# Tuning a nanobody against a SurA N-terminal domain-containing protein

Target, from Actinomycetes: MRQQSKSRARLVTAVTTLGAGLLLTGCGSASPGIAARVGDEELTVRQVDQTAEEMCTALGDQFASSSTVLPMSFIRQGTVQLLTLRAQALQIADDYGIEPGSSYENAVAQSRGTTAAMPEDVRDTYLELNTANALATDIVNQIGAIVLEDNGVADPTDEEITQAGADAFNQWPDANGVDIDPRYGLESVDGVLTPVDTNTSFAVSDIAKSGLTSEPDASYSATLPLTQRCG

Starting nanobody: QVQLQESGGGLVQPGGSLRLSCAASGSTLNILVMGWYRQVPGKERELVATITRDGGTNFADSARGRFTISRGNAKNTVYLQMNNLKPEDTAVYYCWSLSLSRFRDGTWGQGTQVTVSS

The site is mostly helical. The nanobody's CDR3 lies against target Met55, Gln62, Phe63, Ile75 and Leu82, while CDR1 and CDR2 meet target Leu70, in a loop, and nearby Phe74. Numbering runs sequentially along each chain.

All structures are predicted, and every verdict on binding is computed from them rather than measured. Each design modifies the best design so far.

## 1. Arg53Tyr

Arg53Tyr is predicted to bind much worse and is discarded. In CDR2, arginine rests on target Phe74 and hydrogen-bonds to target Gln77. The variant has no reliable placement, so a poor fit for the rigid ring is only a guess.

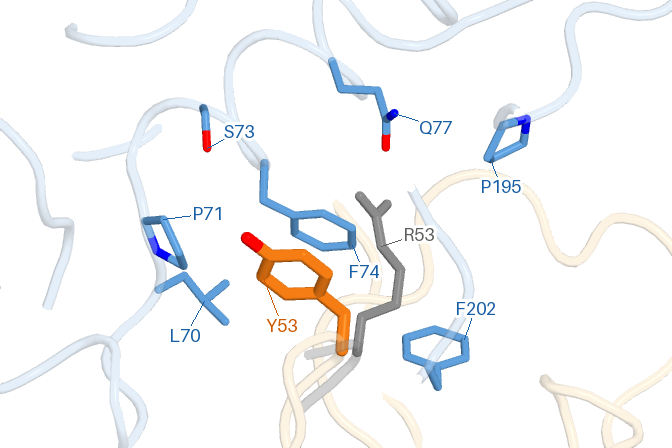
Arg53Tyr near target Phe74 and Gln77, with the old side chain gray, the new one orange and target residues blue. Each close-up shows one of several predicted models, with close polar atoms joined by dashes; only those that persist from model to model count as bonds in the text.

## 2. Asn30Met, Ile51Ser

With Asn30Met and Ile51Ser, predicted binding is worse, and both are dropped. CDR1's Asn30 hydrogen-bonds to target Gln81, a bond methionine is ill suited to make. Ile51 has no consistent target contact but may support CDR2. The variant cannot be placed dependably, and either substitution could be responsible.

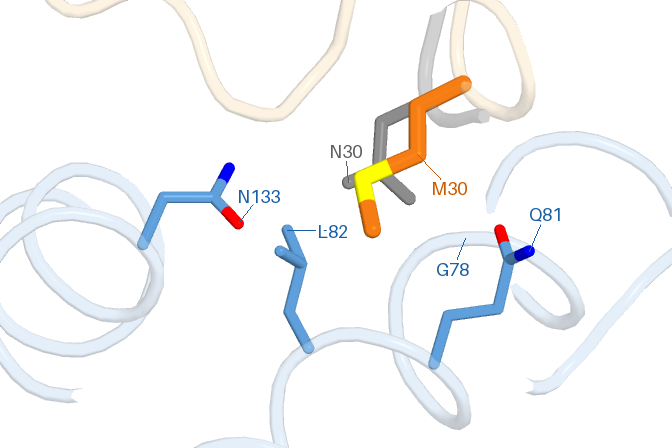
Asn30Met beside target Gln81 and Leu82.

## 3. Arg53Glu, Phe103Ser

Arg53Glu with Phe103Ser is predicted to bind far worse, so neither is kept. Glutamate reverses the charge beside target Phe74. Serine removes a ring from CDR3, where the backbone of Phe103 hydrogen-bonds to target Gln62. No trustworthy complex emerges to separate the effects.

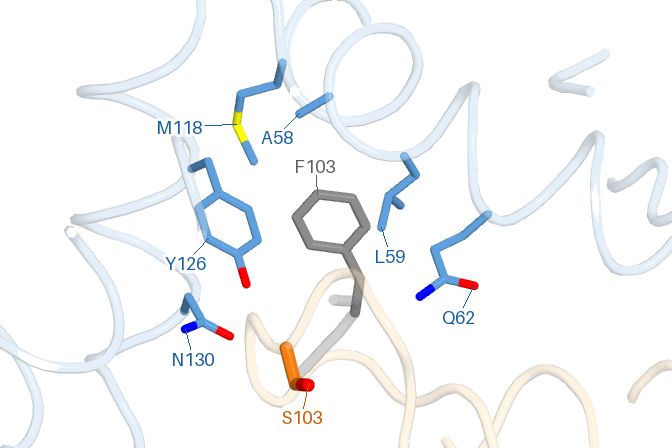
Phe103Ser, overlaid on the earlier pose, near target Leu59, Gln62 and Tyr126.

## 4. Leu98Arg, Asp105Ser

Predicted binding is much worse after Leu98Arg and Asp105Ser, both in CDR3, and the starting design stays. Leu98 lies against target Gln62 and Phe63, whereas Asp105 only grazes that glutamine. A long, charged side chain may suit leucine's spot poorly, though the variant's position is too uncertain to tell.

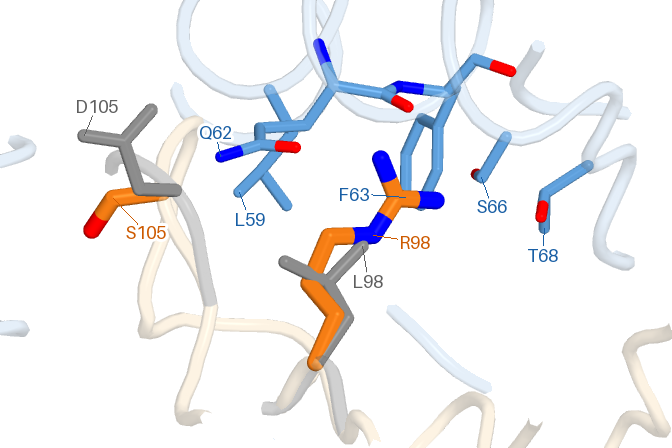
Leu98Arg and Asp105Ser, overlaid on the earlier pose, near target Gln62 and Phe63.

## 5. Arg53Lys, Ser101Tyr

Combining Arg53Lys and Ser101Tyr gives a design predicted to bind far worse, which is set aside. Lysine preserves the charge by target Phe74. Tyrosine may crowd the space where CDR3's small Ser101 touches target Leu82 and hydrogen-bonds to target Asn133, but no reliable pose confirms this.

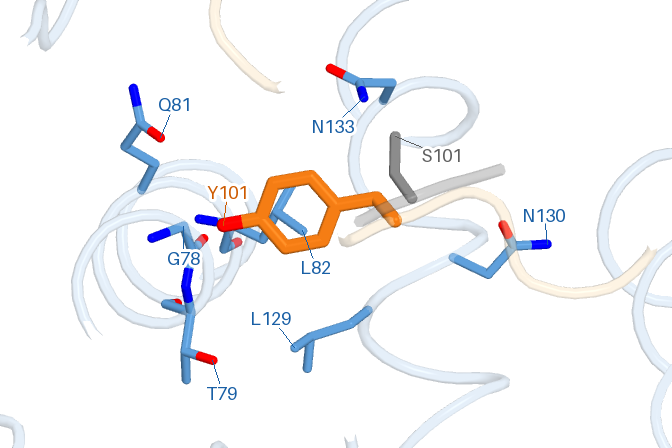
Ser101Tyr, overlaid on the earlier pose, near target Leu82 and Asn133.

## 6. Leu100Phe, Arg102Asn

Leu100Phe with Arg102Asn is predicted to bind better and becomes the best design so far. Phenylalanine keeps leucine's contacts with target Met55, Ile75, Gly78 and Leu82 and adds Thr79 and Leu129, plausibly filling this largely hydrophobic pocket more fully.

Asn102 only brushes target Asn130, losing the backbone hydrogen bond Arg102 made there. Elsewhere, binder Asp54 gains contact with target Tyr220, including a hydrogen bond to its backbone. Neither substitution can be credited alone.

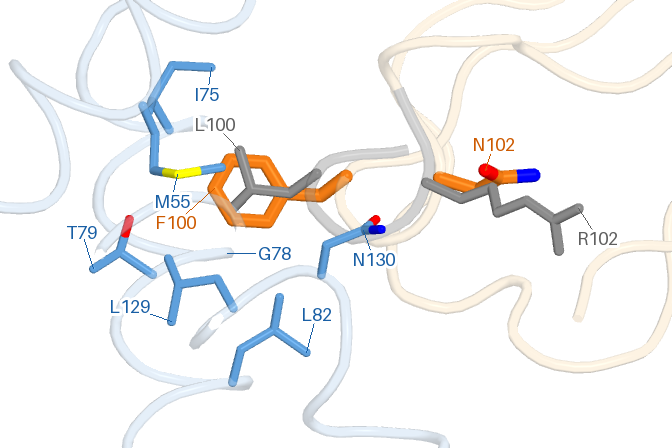
Leu100Phe and Arg102Asn among target Met55, Ile75, Leu82, Leu129 and Asn130.

## 7. Ser101Asp, Phe103Tyr

Ser101Asp and Phe103Tyr leave predicted binding about the same and are not adopted. Aspartate turns serine's now faint contacts into packing against target Leu82 and a hydrogen bond to target Asn133. Tyrosine only skims the surface, whereas phenylalanine sits against target Met55, Leu59 and Tyr126. Binder Asp54 also loses target Tyr220, so gains and losses may cancel.

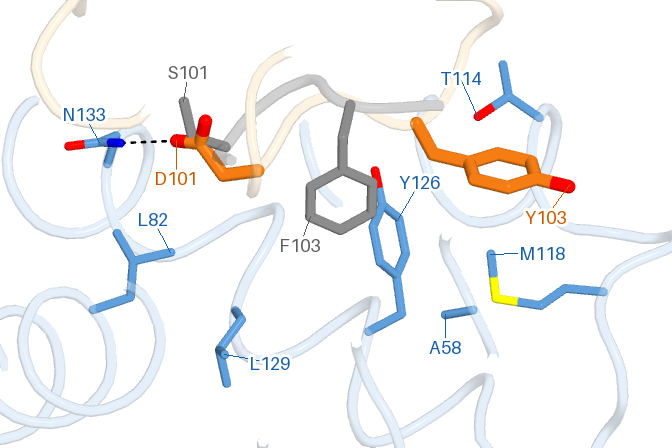
Ser101Asp and Phe103Tyr near target Leu82, Tyr126 and Asn133.

## 8. Leu98Val, Phe100Ser

Leu98Val plus Phe100Ser is predicted to bind about equally well, and design 6 stays. The shorter valine hardly reaches target Gln62 and Phe63. Serine gives up the hydrophobic pocket and hydrogen-bonds to target Gln81. The nanobody shifts, bringing its Phe103 against target Leu82, which may compensate for the missing ring.

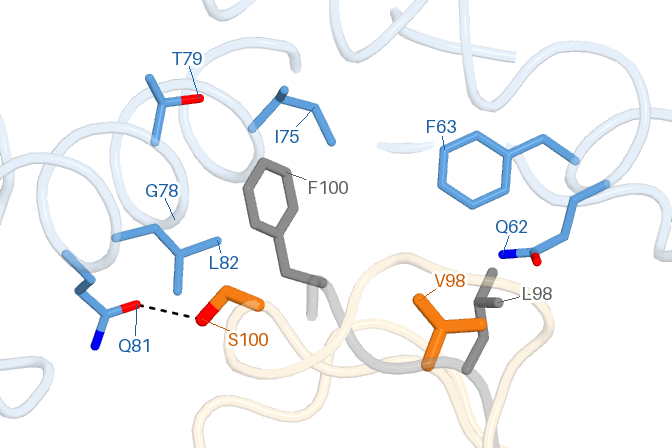
Leu98Val and Phe100Ser near target Phe63, Ile75, Gln81 and Leu82.

## 9. Leu29Ser, Asp54Gln

The design carrying Leu29Ser and Asp54Gln is predicted to bind much worse and is dropped. CDR1's position 29 touches the target only lightly either way. In CDR2, Asp54 contacts target Pro71 and Phe74 and hydrogen-bonds to target Tyr220 and Ser221. The longer, neutral glutamine retains only Phe74 as the nanobody moves. That loss may matter, though Leu29 could also help shape its own loop.

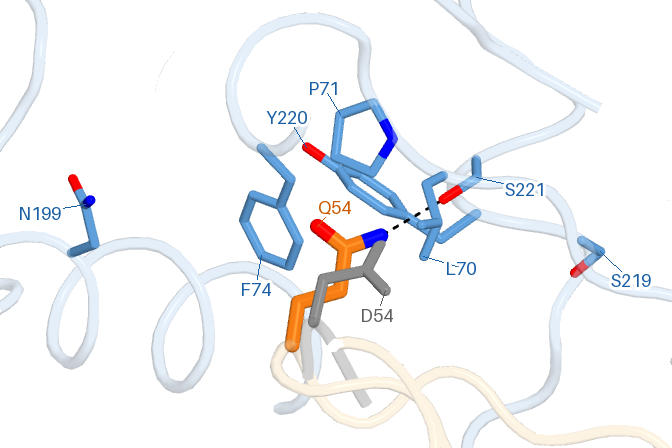
Asp54Gln near target Pro71, Phe74, Tyr220 and Ser221.

## 10. Arg104Ala

Arg104Ala is predicted to bind better and is carried forward. This CDR3 arginine makes only glancing contacts, including with target Gln62, Met118 and Tyr126. With alanine, the pose adjusts and the residue's backbone hydrogen-bonds to target Gln62. Removing a long, flexible side chain that grips little probably lets the loop settle more comfortably.

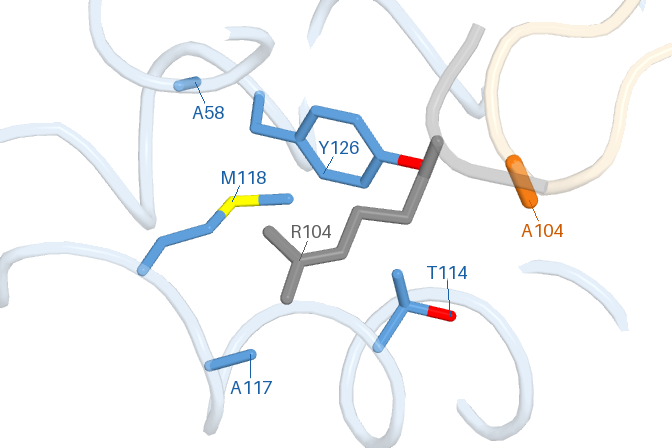
Arg104Ala near target Thr114, Met118 and Tyr126.

## 11. Leu32Gly

Leu32Gly makes predicted binding far worse, so leucine stays. This CDR1 side chain nestles against target Leu70 and Phe74. Glycine removes that hydrophobic surface and may loosen the loop, either of which could explain why no dependable pose is found.

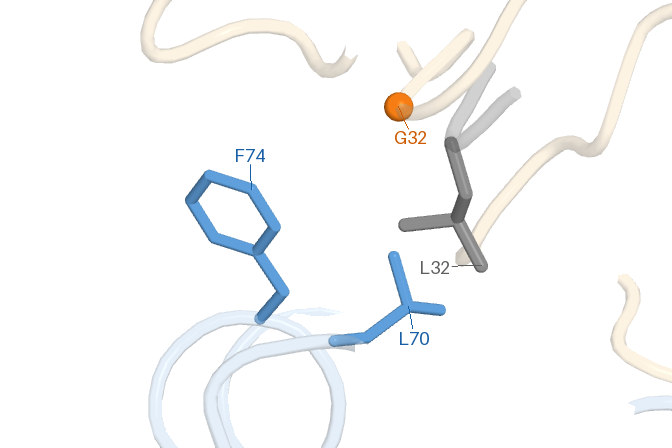
Leu32Gly beside target Leu70 and Phe74.

## 12. Arg53Ile, Gly106Pro

Together, Arg53Ile and Gly106Pro are predicted to bind better, and both are kept. Isoleucine gives up arginine's hydrogen bond to target Gln77 but contacts both Leu70 and Phe74 of the target, suggesting that a compact hydrophobic group suits this patch. Proline presses against target Gln62, which glycine scarcely reaches, and may stiffen CDR3.

As the nanobody shifts, its Leu32 gains target Leu59 and Phe63, while its Asp54 and Ala104 lose hydrogen bonds to target Ser221 and Gln62, respectively. The benefit belongs to the pair.

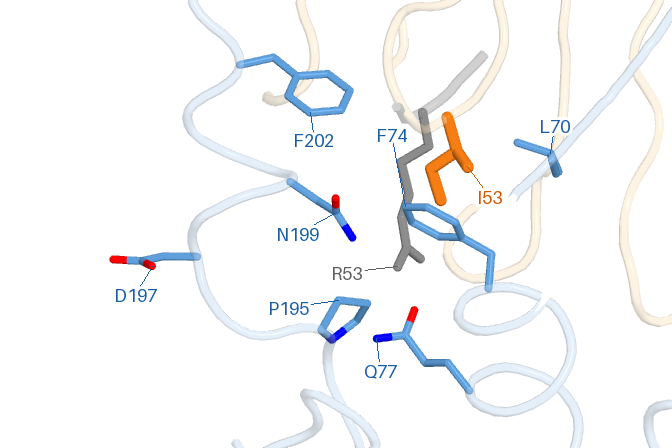
Arg53Ile near target Leu70, Phe74 and Gln77.

## 13. Phe103Tyr

On its own, Phe103Tyr is predicted to bind much worse and is not retained. Tyrosine hydrogen-bonds to the backbone of target Ala58 but loses phenylalanine's contact with target Met55. The pose changes, separating binder Leu32, Ser101 and Asn102 from target Leu59, Leu82 and Tyr126, respectively. Accommodating the hydroxyl apparently costs more than its bond returns. Design 7 tolerates tyrosine, but alongside Asp101 and in a different background.

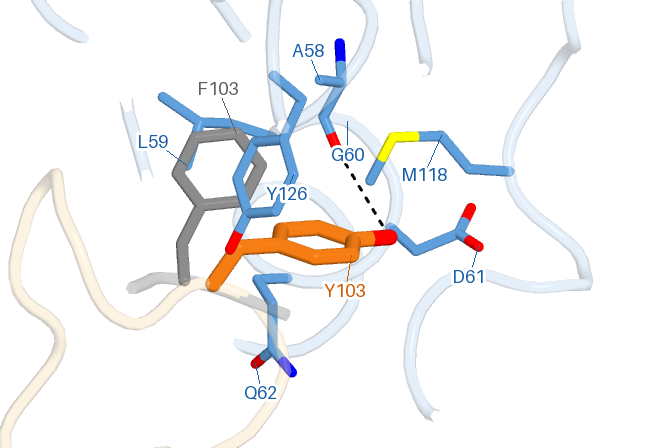
Phe103Tyr near target Ala58, Leu59, Gln62 and Tyr126.

## 14. Thr52Asn, Pro106Asn

Thr52Asn with Pro106Asn is predicted to bind far worse, and both are discarded. CDR2's Thr52 leans on target Leu70, and CDR3's Pro106 on target Gln62. Asparagine lacks both threonine's methyl group and proline's rigidity, but without a credible pose the cause remains open.

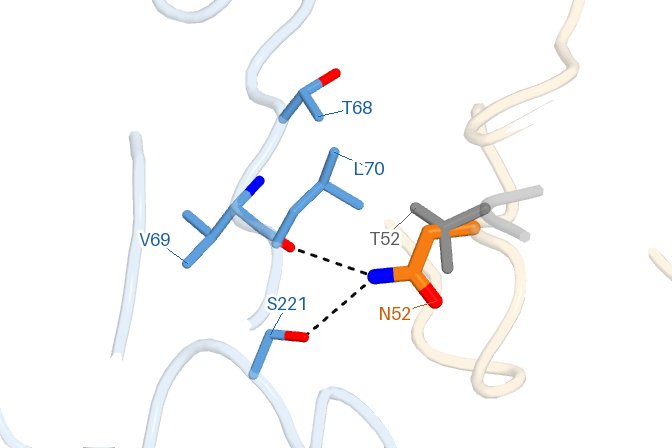
Thr52Asn near target Thr68, Val69 and Leu70.

## What the predictions favor

Design 12 is the best overall, carrying Arg53Ile, Leu100Phe, Arg102Asn, Arg104Ala and Gly106Pro. It is predicted to bind far better than the start, with a confidently modelled interface.

Final nanobody: QVQLQESGGGLVQPGGSLRLSCAASGSTLNILVMGWYRQVPGKERELVATITIDGGTNFADSARGRFTISRGNAKNTVYLQMNNLKPEDTAVYYCWSLSFSNFADPTWGQGTQVTVSS

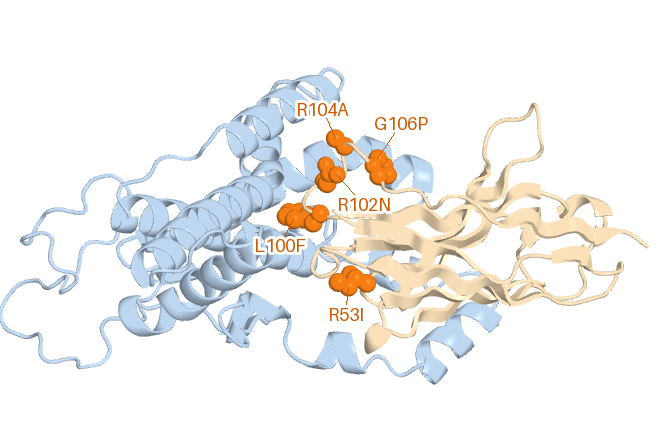
The final complex, with the target pale blue, the nanobody pale orange and side chains that differ from the start as orange spheres.

The predictions favor hydrophobic binder side chains at two patches. Leu32 and Ile53, helped by Thr52, cover the area around target Leu70 and Phe74. Phe100 and Phe103 meet the helical surface around target Met55 and Leu59, although Phe100 is replaceable in one rearranged design. Binder Leu98 and Pro106 rest against target Gln62.

Modest polar residues complete the modelled interface: binder Asn30 hydrogen-bonds to target Gln81, and binder Asn102 to target Tyr126 and Asn130. Position 104 favors small alanine over arginine.

The clearest substitutions to avoid in the binder are glycine at 32, tyrosine at 53 and, in the final background, tyrosine at 103. Arginine at 98, tyrosine at 101 and glutamine at 54 are suspect too, but appear only in pairs.